# Side-chain substitutions in a nanobody against lipid A deacylase

The starting design is a 122-residue nanobody (VHH) that sits across several strands and an adjoining loop of lipid A deacylase from Comamonadaceae. None of these binders has been made or assayed; all structures and binding effects are computed.

Target sequence: MRFTASTPLRAAALAGLLGLLGSSSHAFEDSQRGFYVEGGRAPHGQMGSTNAFTVGMTLPWSPRQPVQEGALTTYWDVFLSDWQAPALDDGRHDYVQIGAIYTWRWRFAHGGSPWYVEGGVGGSVMDHVYRTPDRSFSTAFQFTEVLGVGRSFGDHGEHDLSLRVQHFSNGGIKKPNPGENFVRVRYTYHF

Starting design: QVQLVESGGGLVQPGGSLRLSCAASGRTSFFFLLYRMAWFRQAPGQGLEAVATISLFGAFKNYADSVKGRFTISRDNSKNTLYLQMNSLRAEDTAVYYCAAQLLFRRSYDYWGQGTLVTVSS

Modelled complex:
């Protein structure tokens, strides 16, 4: 799996001088809490895909003084997720998951860019042990790791859109442990 | 306590349409969001049949084969209301329709309405 930003998007992010040269300091809302919705898909081979829909809250956990002039921020991501997966009996089975992820966000241009990358680690629990024709977990608890790239929008940076990859596994605590990987798109509103 | 009240049932001719509603009361909109919702039906002399289910956020819906393409489940979490749009009704759709709710992490639908009768006949 790979994702890349196109050269024009990277050039546009680097050339975001319009926001930096023509006005007062533009502060992004990384220190504000957010509410998000997120859609995702975990592709399987020929057996179909697992889809996920998630809502969550981002809860800033930054120091009182900015780190690297605000380029680095951290937050807790607390979420509630539905998964819809192929069932063993040709139908579909739904799962509910809750979890929390501690996330580090690096905003480019020393905090001045609308573009950022982020990564996080956390844990989650599902209401049922995940079972599909292609793979089955052995635990309801799963560790999770996420990487993402995103962009802030709006007059105050209050809108936020990101592309994410997210991994779940039990870290080998119990077998089988095939894990699951999602590609996700997240919209966050900061308030 | 979650209480569920169905409405919208009645008599309709074959090929007609009805929209059922199920209002949840005694809870904030946040608590309604914590429930998987479903419609079940029971025809005279038959057992309960799951008709349609909808996930917490409405993103995932499942239908019995007998109603696919004719019925649509939906939810409005701001109004604490579940809907079933029933189109192209047939005589075999005659049944008492029940709204049911399952709190997240529960293994069964623990909350049920009293039902609303749908009769499809000429």
């Amino acid at each position: 799996m790979r994702f890349t930003a196109s050269t024009p998007l990277r050039a546009a992010a680097l050339a975001g001088l319009l926001g930096l040269l023509g006005s007062s300091s533009h502060a992004f809302e990384d220190s504000q809490r957010g509410f998000y919705v997120e859609g995702g898909r975990a592709p399987h081979g020929q057996m179909g895909s697992t889809n996920a829909f998630t809502v969550g809250m981002t809860l800033p956990w930054s120091p009182r003084q900015p780190v690297q002039e605000g380029a680095l921020t951290t937050y807790w991501d607390v979420f509630l997720s539905d998964w819809q997966a192929p069932a063993l009996d040709d139908g579909r089975h739904d799962y509910v998951q809750i979890g929390a992820i501690y996330t580090w966000r690096w905003r480019f241009a020393h905090g001045g860019s609308p573009w950022y990358v982020e990564g996080g680690v956390g844990g989650s629990v599902m209401d049922h042990v995940y079972r599909t024709p292609d793979r089955s977990f052995s635990t309801a608890f799963q560790f999770t790791e996420v990487l993402g790239v995103g962009r802030s929008f709006g007059d105050h940076g209050e809108h936020d859109l990101s592309l994410r990859v997210q991994h779940f596994s039990n870290g080998g605590i119990k077998k089988p442990n095939p894990g699951e990987n999602f590609v996700r798109v997240r919209y966050t509103y900061h308030f | 306590q979650v209480q569920l009240v169905e409405s919208g049932g009645g008599l309709v001719q074959p090929g007609g349409s009805l929209r059922l509603s199920c209002a949840a009361s005694g809870r904030t909109s946040f608590f309604f969001l914590l429930y998987r919702m479903a419609w079940f039906r029971q025809a005279p002399g038959q057992g309960l049949e799951a008709v349609a289910t909808i996930s917490l956020f409405g993103a995932f819906k499942n239908y019995a084969d007998s109603v696919k393409g004719r019925f649509t489940i939906s939810r409005d979490n701001s109004k604490n209301t579940l809907y079933l749009q029933m189109n192209s009704l047939r005589a075999e759709d005659t049944a008492v329709y029940y709204c049911a709710a399952q709190l997240l992490f529960r293994r069964s639908y623990d909350y049920w309405g009293q039902g609303t009768l749908v009769t499809v006949s000429s």

Numbering runs sequentially along each chain and follows no antibody scheme.

In the binder's CDR2, Leu56, Phe57 and Ala59 cover a hydrophobic patch formed by target Phe53, Val55, Leu80 and Val96, with binder Phe60 alongside. Binder Ser55 hydrogen-bonds to target Asp82, and binder Asn62 to target Gln84 and Asp94. Arg36 of CDR1 forms a salt bridge with target Asp127, while Phe105 of CDR3 rests against target Ile98, Met126 and Asp127.

Each variant is compared with the reference, the best design so far.

## 1. F105Y

Predicted affinity following F105Y turns out essentially unchanged. Tyrosine keeps contact with target Asp127 but leaves Ile98 and Met126. Binder Ser55 and Asn62 also lose some contact, while binder Leu104 reaches target Val96 and binder Arg106 gains a backbone hydrogen bond to target His128. These changes may cancel out. The starting design remains the reference.

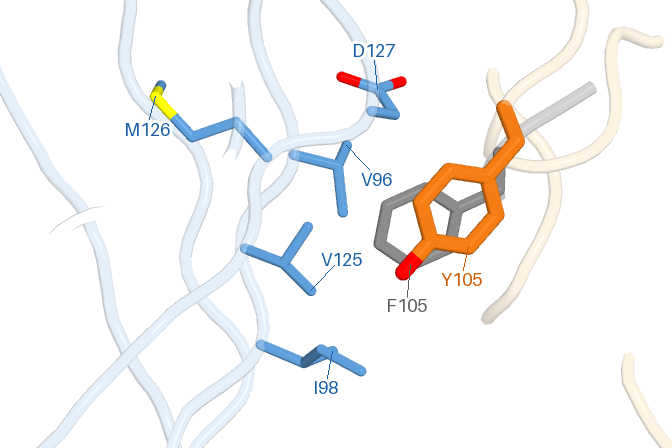
F105Y beside target Ile98, Met126 and Asp127, with the old side chain gray, the new one orange and target residues blue. Here and below, any dashes link polar atoms that lie close in one sampled model; the discussion ignores those that don't recur across predictions.

## 2. R36P and F105N

When R36P and F105N are introduced, predicted binding is weakened, and the binder cannot be placed reliably. Proline removes the charge that pairs with target Asp127, and asparagine removes the ring lying against target Ile98 and Met126. Either loss could be responsible, and neither substitution is kept.

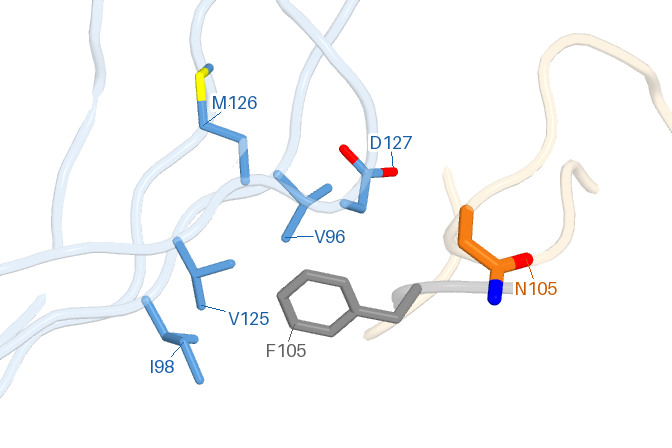
F105N near target Ile98, Met126 and Asp127.

## 3. L34F

For the L34F variant, computed affinity holds steady. In CDR1, Leu34 only grazes target Leu80, whereas phenylalanine settles against it. Closer contact does not automatically make a better design, and Leu34 stays.

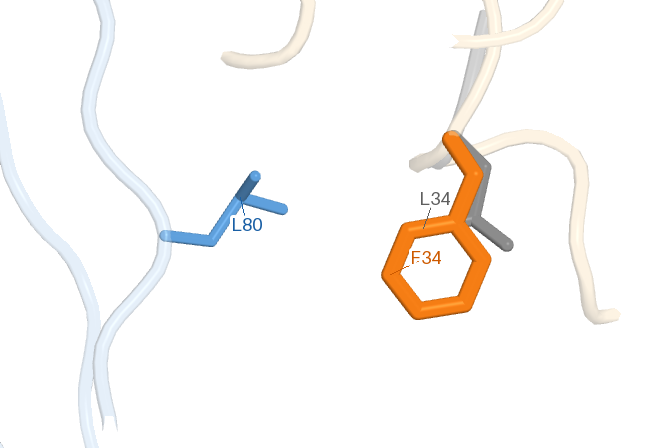
L34F next to target Leu80.

## 4. L33F and F60W

With L33F and F60W, the design ends up with better predicted binding. In CDR1, Leu33 has no lasting contact, while Phe33 brushes target Leu80. Binder Trp60 keeps most of the phenylalanine's contacts, loses target Trp83, and hydrogen-bonds to the backbone of target Asp82, which its ring NH makes possible.

Binder Arg36 adds a salt bridge to target Asp94 as binder Asn62 loses its bond there. Binder Leu104 meets target Val96, though binder Ser55 and Phe57 pack less against target Asp82. The credit cannot be divided between the substitutions, and both enter the new reference.

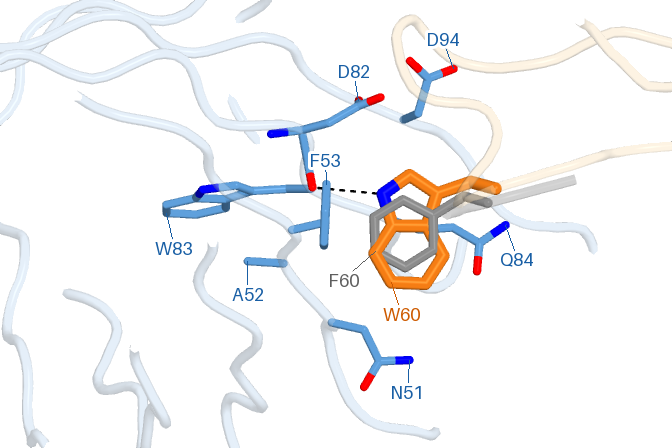
F60W among target Asn51, Phe53, Asp82, Trp83 and Gln84.

## 5. R36L and W60F

Let's talk about R36L with W60F. The pair is predicted to hurt binding badly, leaving no dependable pose. Leucine cannot form salt bridges with target Asp94 and Asp127, and phenylalanine cannot donate tryptophan's hydrogen bond to target Asp82. Both losses may contribute, and the reference stands.

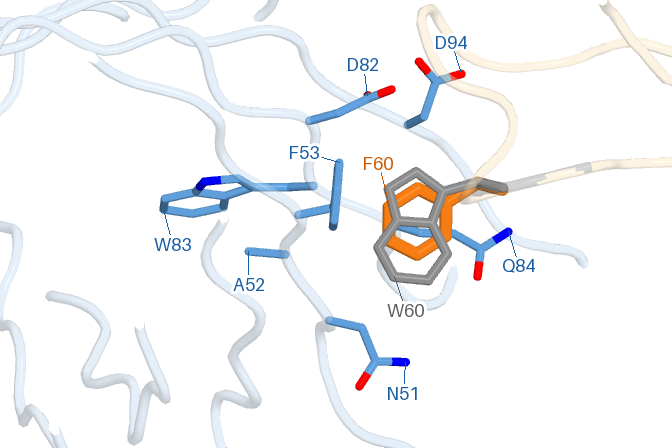
W60F overlaid on the reference pose, near target Phe53, Asp82 and Gln84.

## 6. F105P

Carrying F105P, the binder is expected to bind far worse than the reference. There, Phe105 lies against target Ile98, Val125, Met126 and Asp127. The variant has no trustworthy placement, but proline probably both uncovers this surface and constrains the CDR3 backbone. Phe105 is retained.

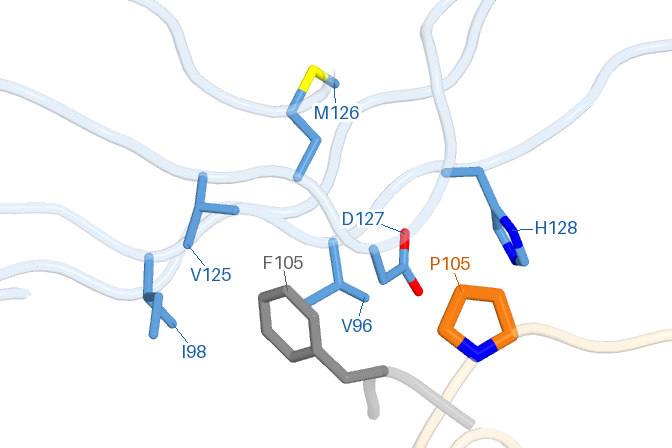
F105P on the reference pose, beside target Ile98, Val125, Met126 and Asp127.

## 7. F33Y and F57W

Modelled affinity following F33Y and F57W turns out much lower, and the binding geometry becomes uncertain. Tyrosine adds a hydroxyl near target Leu80, while tryptophan enlarges a ring that fits against target Phe53, Val55 and Leu80. Misplaced polarity and crowding are both plausible causes. Neither substitution carries forward.

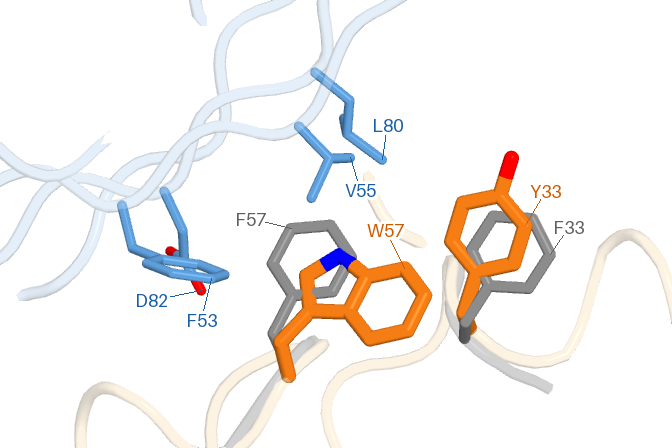
F57W and F33Y on the reference pose, with target Phe53, Val55 and Leu80.

## 8. F57D

When F57D is introduced into the reference, predicted binding is greatly weakened, and no clear pose emerges. Aspartate would put a negative charge on the hydrophobic patch that Phe57 covers, close to target Asp82. Lost packing and repulsion could both matter, and the variant is dropped.

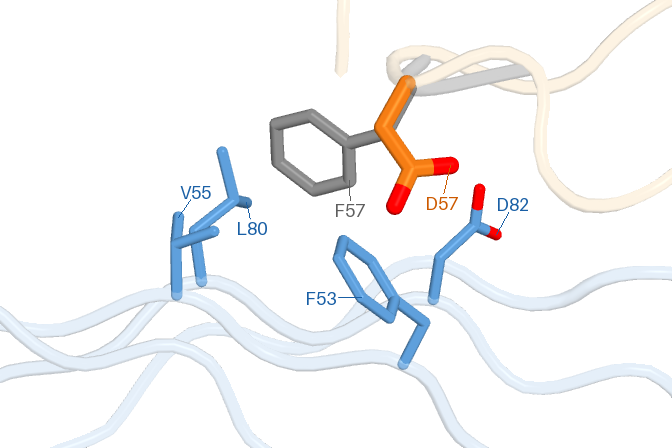
F57D on the reference pose, facing target Phe53, Val55, Leu80 and Asp82.

## 9. F57S

For the F57S variant, computed affinity declines steeply, again without a reliable pose. Serine is neutral, so repulsion alone cannot explain this position's sensitivity. The likelier shared cause is losing the ring against target Phe53, Val55 and Leu80. Binder Phe57 stays.

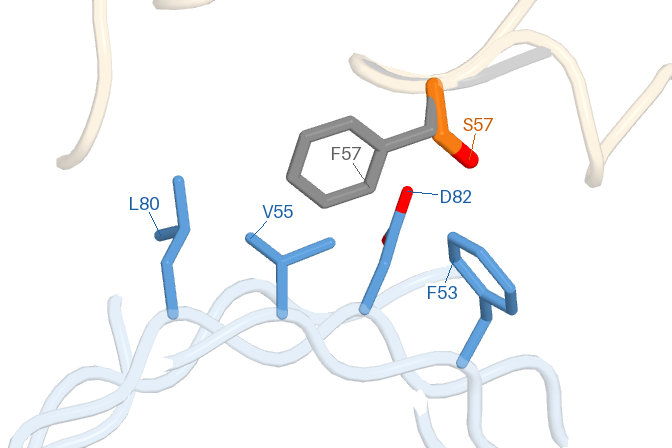
F57S on the reference pose, near target Phe53, Val55 and Leu80.

## 10. L56R

As for L56R, the binder ends up far worse in predicted binding, and its placement is unresolved. Leu56 nestles against target Leu80 and Val96 while its backbone hydrogen-bonds to target Asp82. A long, charged side chain presumably suits this nonpolar spot poorly, and leucine is kept.

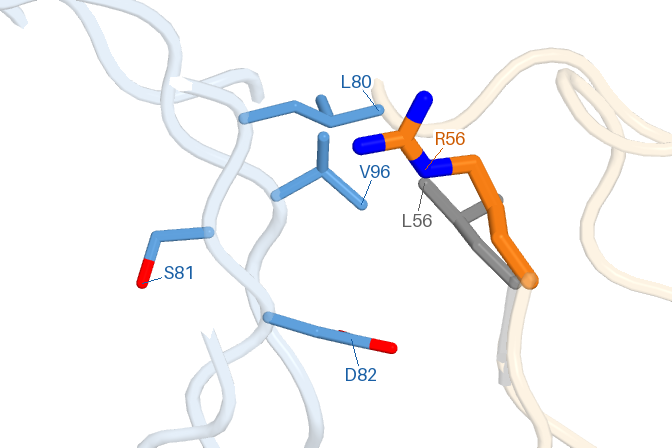
L56R on the reference pose, beside target Leu80, Asp82 and Val96.

## 11. F57R

Consider F57R. It is predicted to hurt binding severely. Arginine could in principle pair with target Asp82, yet no convincing complex results. Positive charge appears no more able than negative charge to replace phenylalanine's hydrophobic packing. The reference is unchanged.

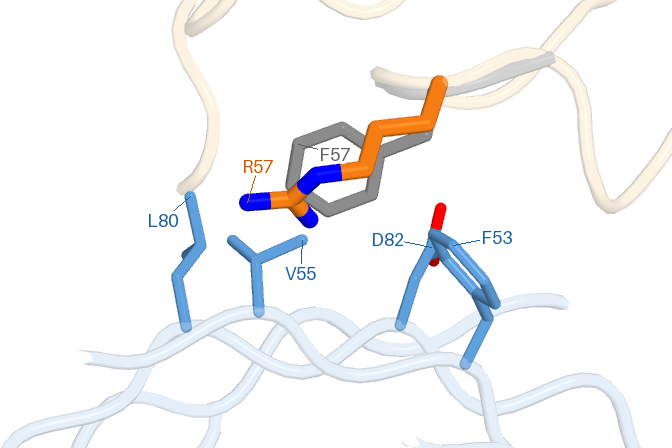
F57R on the reference pose, with target Phe53, Val55, Leu80 and Asp82.

## 12. R36Q

Carrying R36Q, the binder is modelled to bind far worse than the reference, with no settled pose. Glutamine can hydrogen-bond but lacks arginine's reach and its charge attraction to target Asp94 and Asp127. This single substitution isolates Arg36 and suggests that its salt bridges matter. Arginine remains.

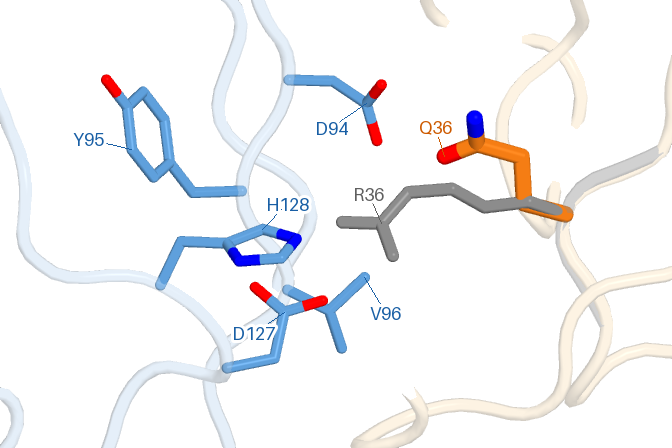
R36Q on the reference pose, near target Asp94 and Asp127.

## 13. R106S

Predicted affinity following R106S turns out lower. In CDR3, Arg106 only skims target His128, and serine makes no persistent contact. Binder Leu104 also loses target Val96. These small changes do not clearly explain the decline, and Arg106 is kept.

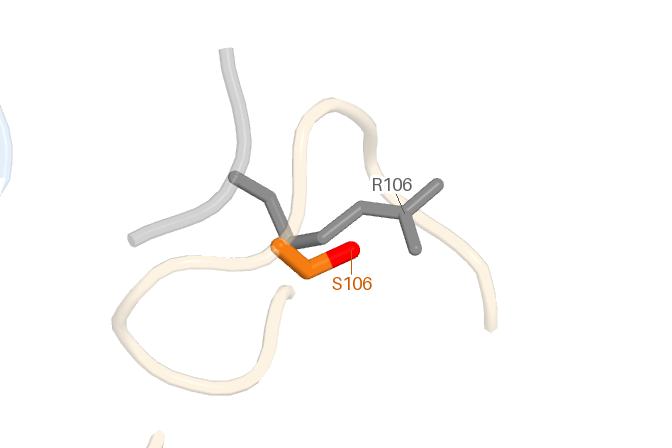
R106S, with no target residue close enough to be drawn.

## 14. L104A

When L104A is introduced, computed binding is improved. Alanine still touches target Val96, and its CDR3 neighbor Phe105 now does too. Binder Phe57 regains target Asp82, while binder Trp60 loses target Phe53. The smaller side chain may let the loop seat more closely. This variant becomes the reference.

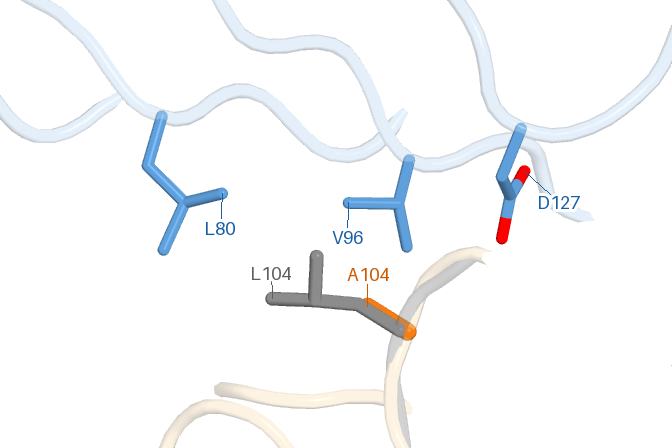
L104A with target Leu80, Val96 and Asp127.

## 15. S55H

For the S55H variant, predicted affinity declines sharply. Histidine preserves serine's hydrogen bond to target Asp82, adds one to target Asp94, and presses against both aspartates and target Val96. However, the binder shifts, bringing its Arg36 near the like-charged target Arg92. The extra bulk seems to buy local contacts at the expense of overall fit, and Ser55 stays.

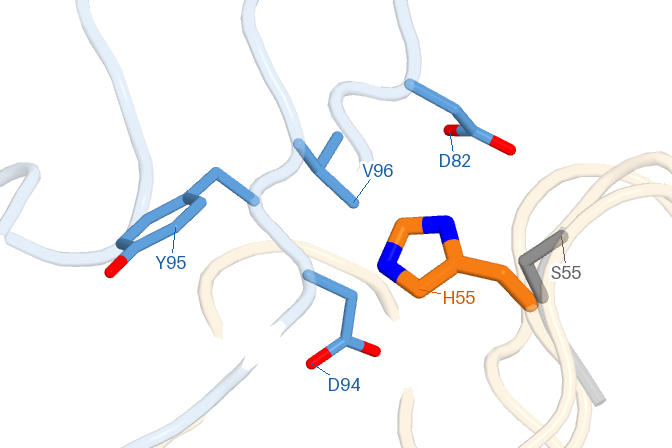
S55H among target Asp82, Asp94 and Val96.

## 16. S55I and L56I

With S55I and L56I, the binder is expected to end up binding much worse, and its position is poorly defined. Ile55 lacks the hydroxyl that bonds to target Asp82. Ile56 branches nearer the backbone than leucine, which might disturb packing against target Leu80 and Val96. The effects cannot be separated, and both substitutions are discarded.

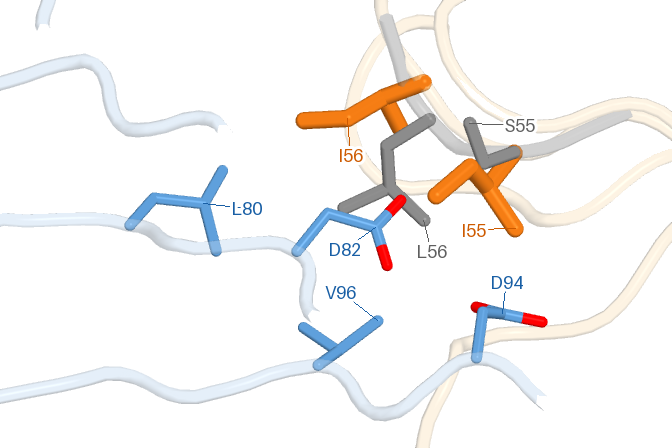
S55I and L56I on the reference pose, near target Leu80, Asp82 and Val96.

## 17. A59Y

Let's turn to A59Y. It is predicted to help binding. Both alanine and tyrosine at this CDR2 position touch target Phe53, so no new partner explains the gain. Tyrosine's ring plausibly covers more of that aromatic side chain than a methyl group can. Tyr59 joins the reference.

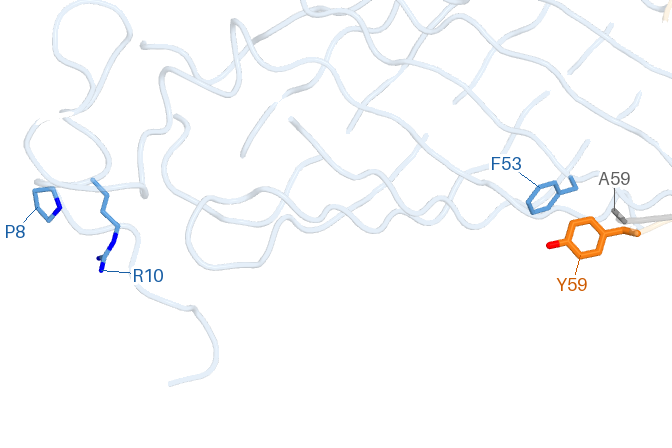
A59Y with target Pro8, Arg10 and Phe53.

## 18. L56N

Carrying L56N, the binder is predicted to bind far worse than the reference and has no well-defined pose. Asparagine is close to leucine in size but polar. Together with L56R, this points to a need for hydrophobic contact with target Leu80 and Val96. Binder Leu56 is retained.

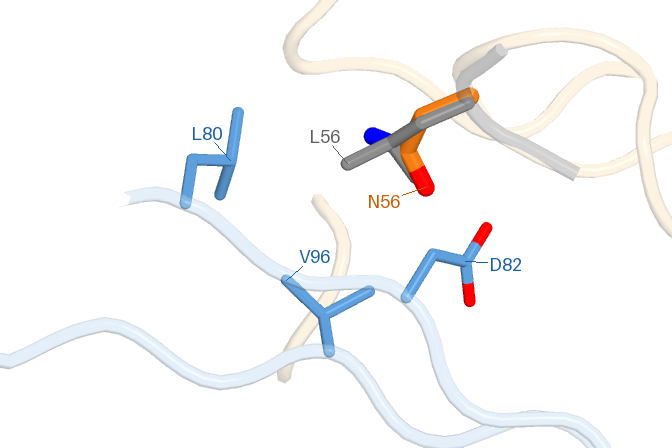
L56N on the reference pose, beside target Leu80, Asp82 and Val96.

## The best design and what the target favors

The best design carries L33F, A59Y, F60W and L104A, and its predicted binding is far better than that of the starting design.

Final sequence: QVQLVESGGGLVQPGGSLRLSCAASGRTSFFFFLYRMAWFRQAPGQGLEAVATISLFGYWKNYADSVKGRFTISRDNSKNTLYLQMNSLRAEDTAVYYCAAQLAFRRSYDYWGQGTLVTVSS

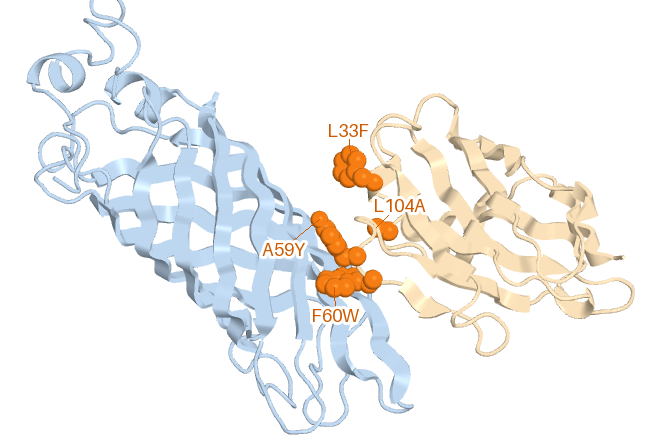
The final complex, with the target pale blue, the binder pale orange and side chains that differ from the start as orange spheres.

The predictions favor a hydrophobic center, with binder Leu56 and Phe57 covering target Phe53, Val55, Leu80 and Val96. Beside it, they favor a small hydrogen-bonding residue, binder Ser55, at target Asp82, and a long, positive one, binder Arg36, reaching target Asp94 and Asp127.

Around this center, the binder does best with tyrosine at 59 and with Phe33 and Trp60 together. In CDR3, the predictions favor a small residue at 104, an aromatic ring at 105 and arginine over serine at 106. They argue against polar or charged side chains at binder positions 56 and 57, bulk at 55, proline at 105 and loss of the positive charge at 36.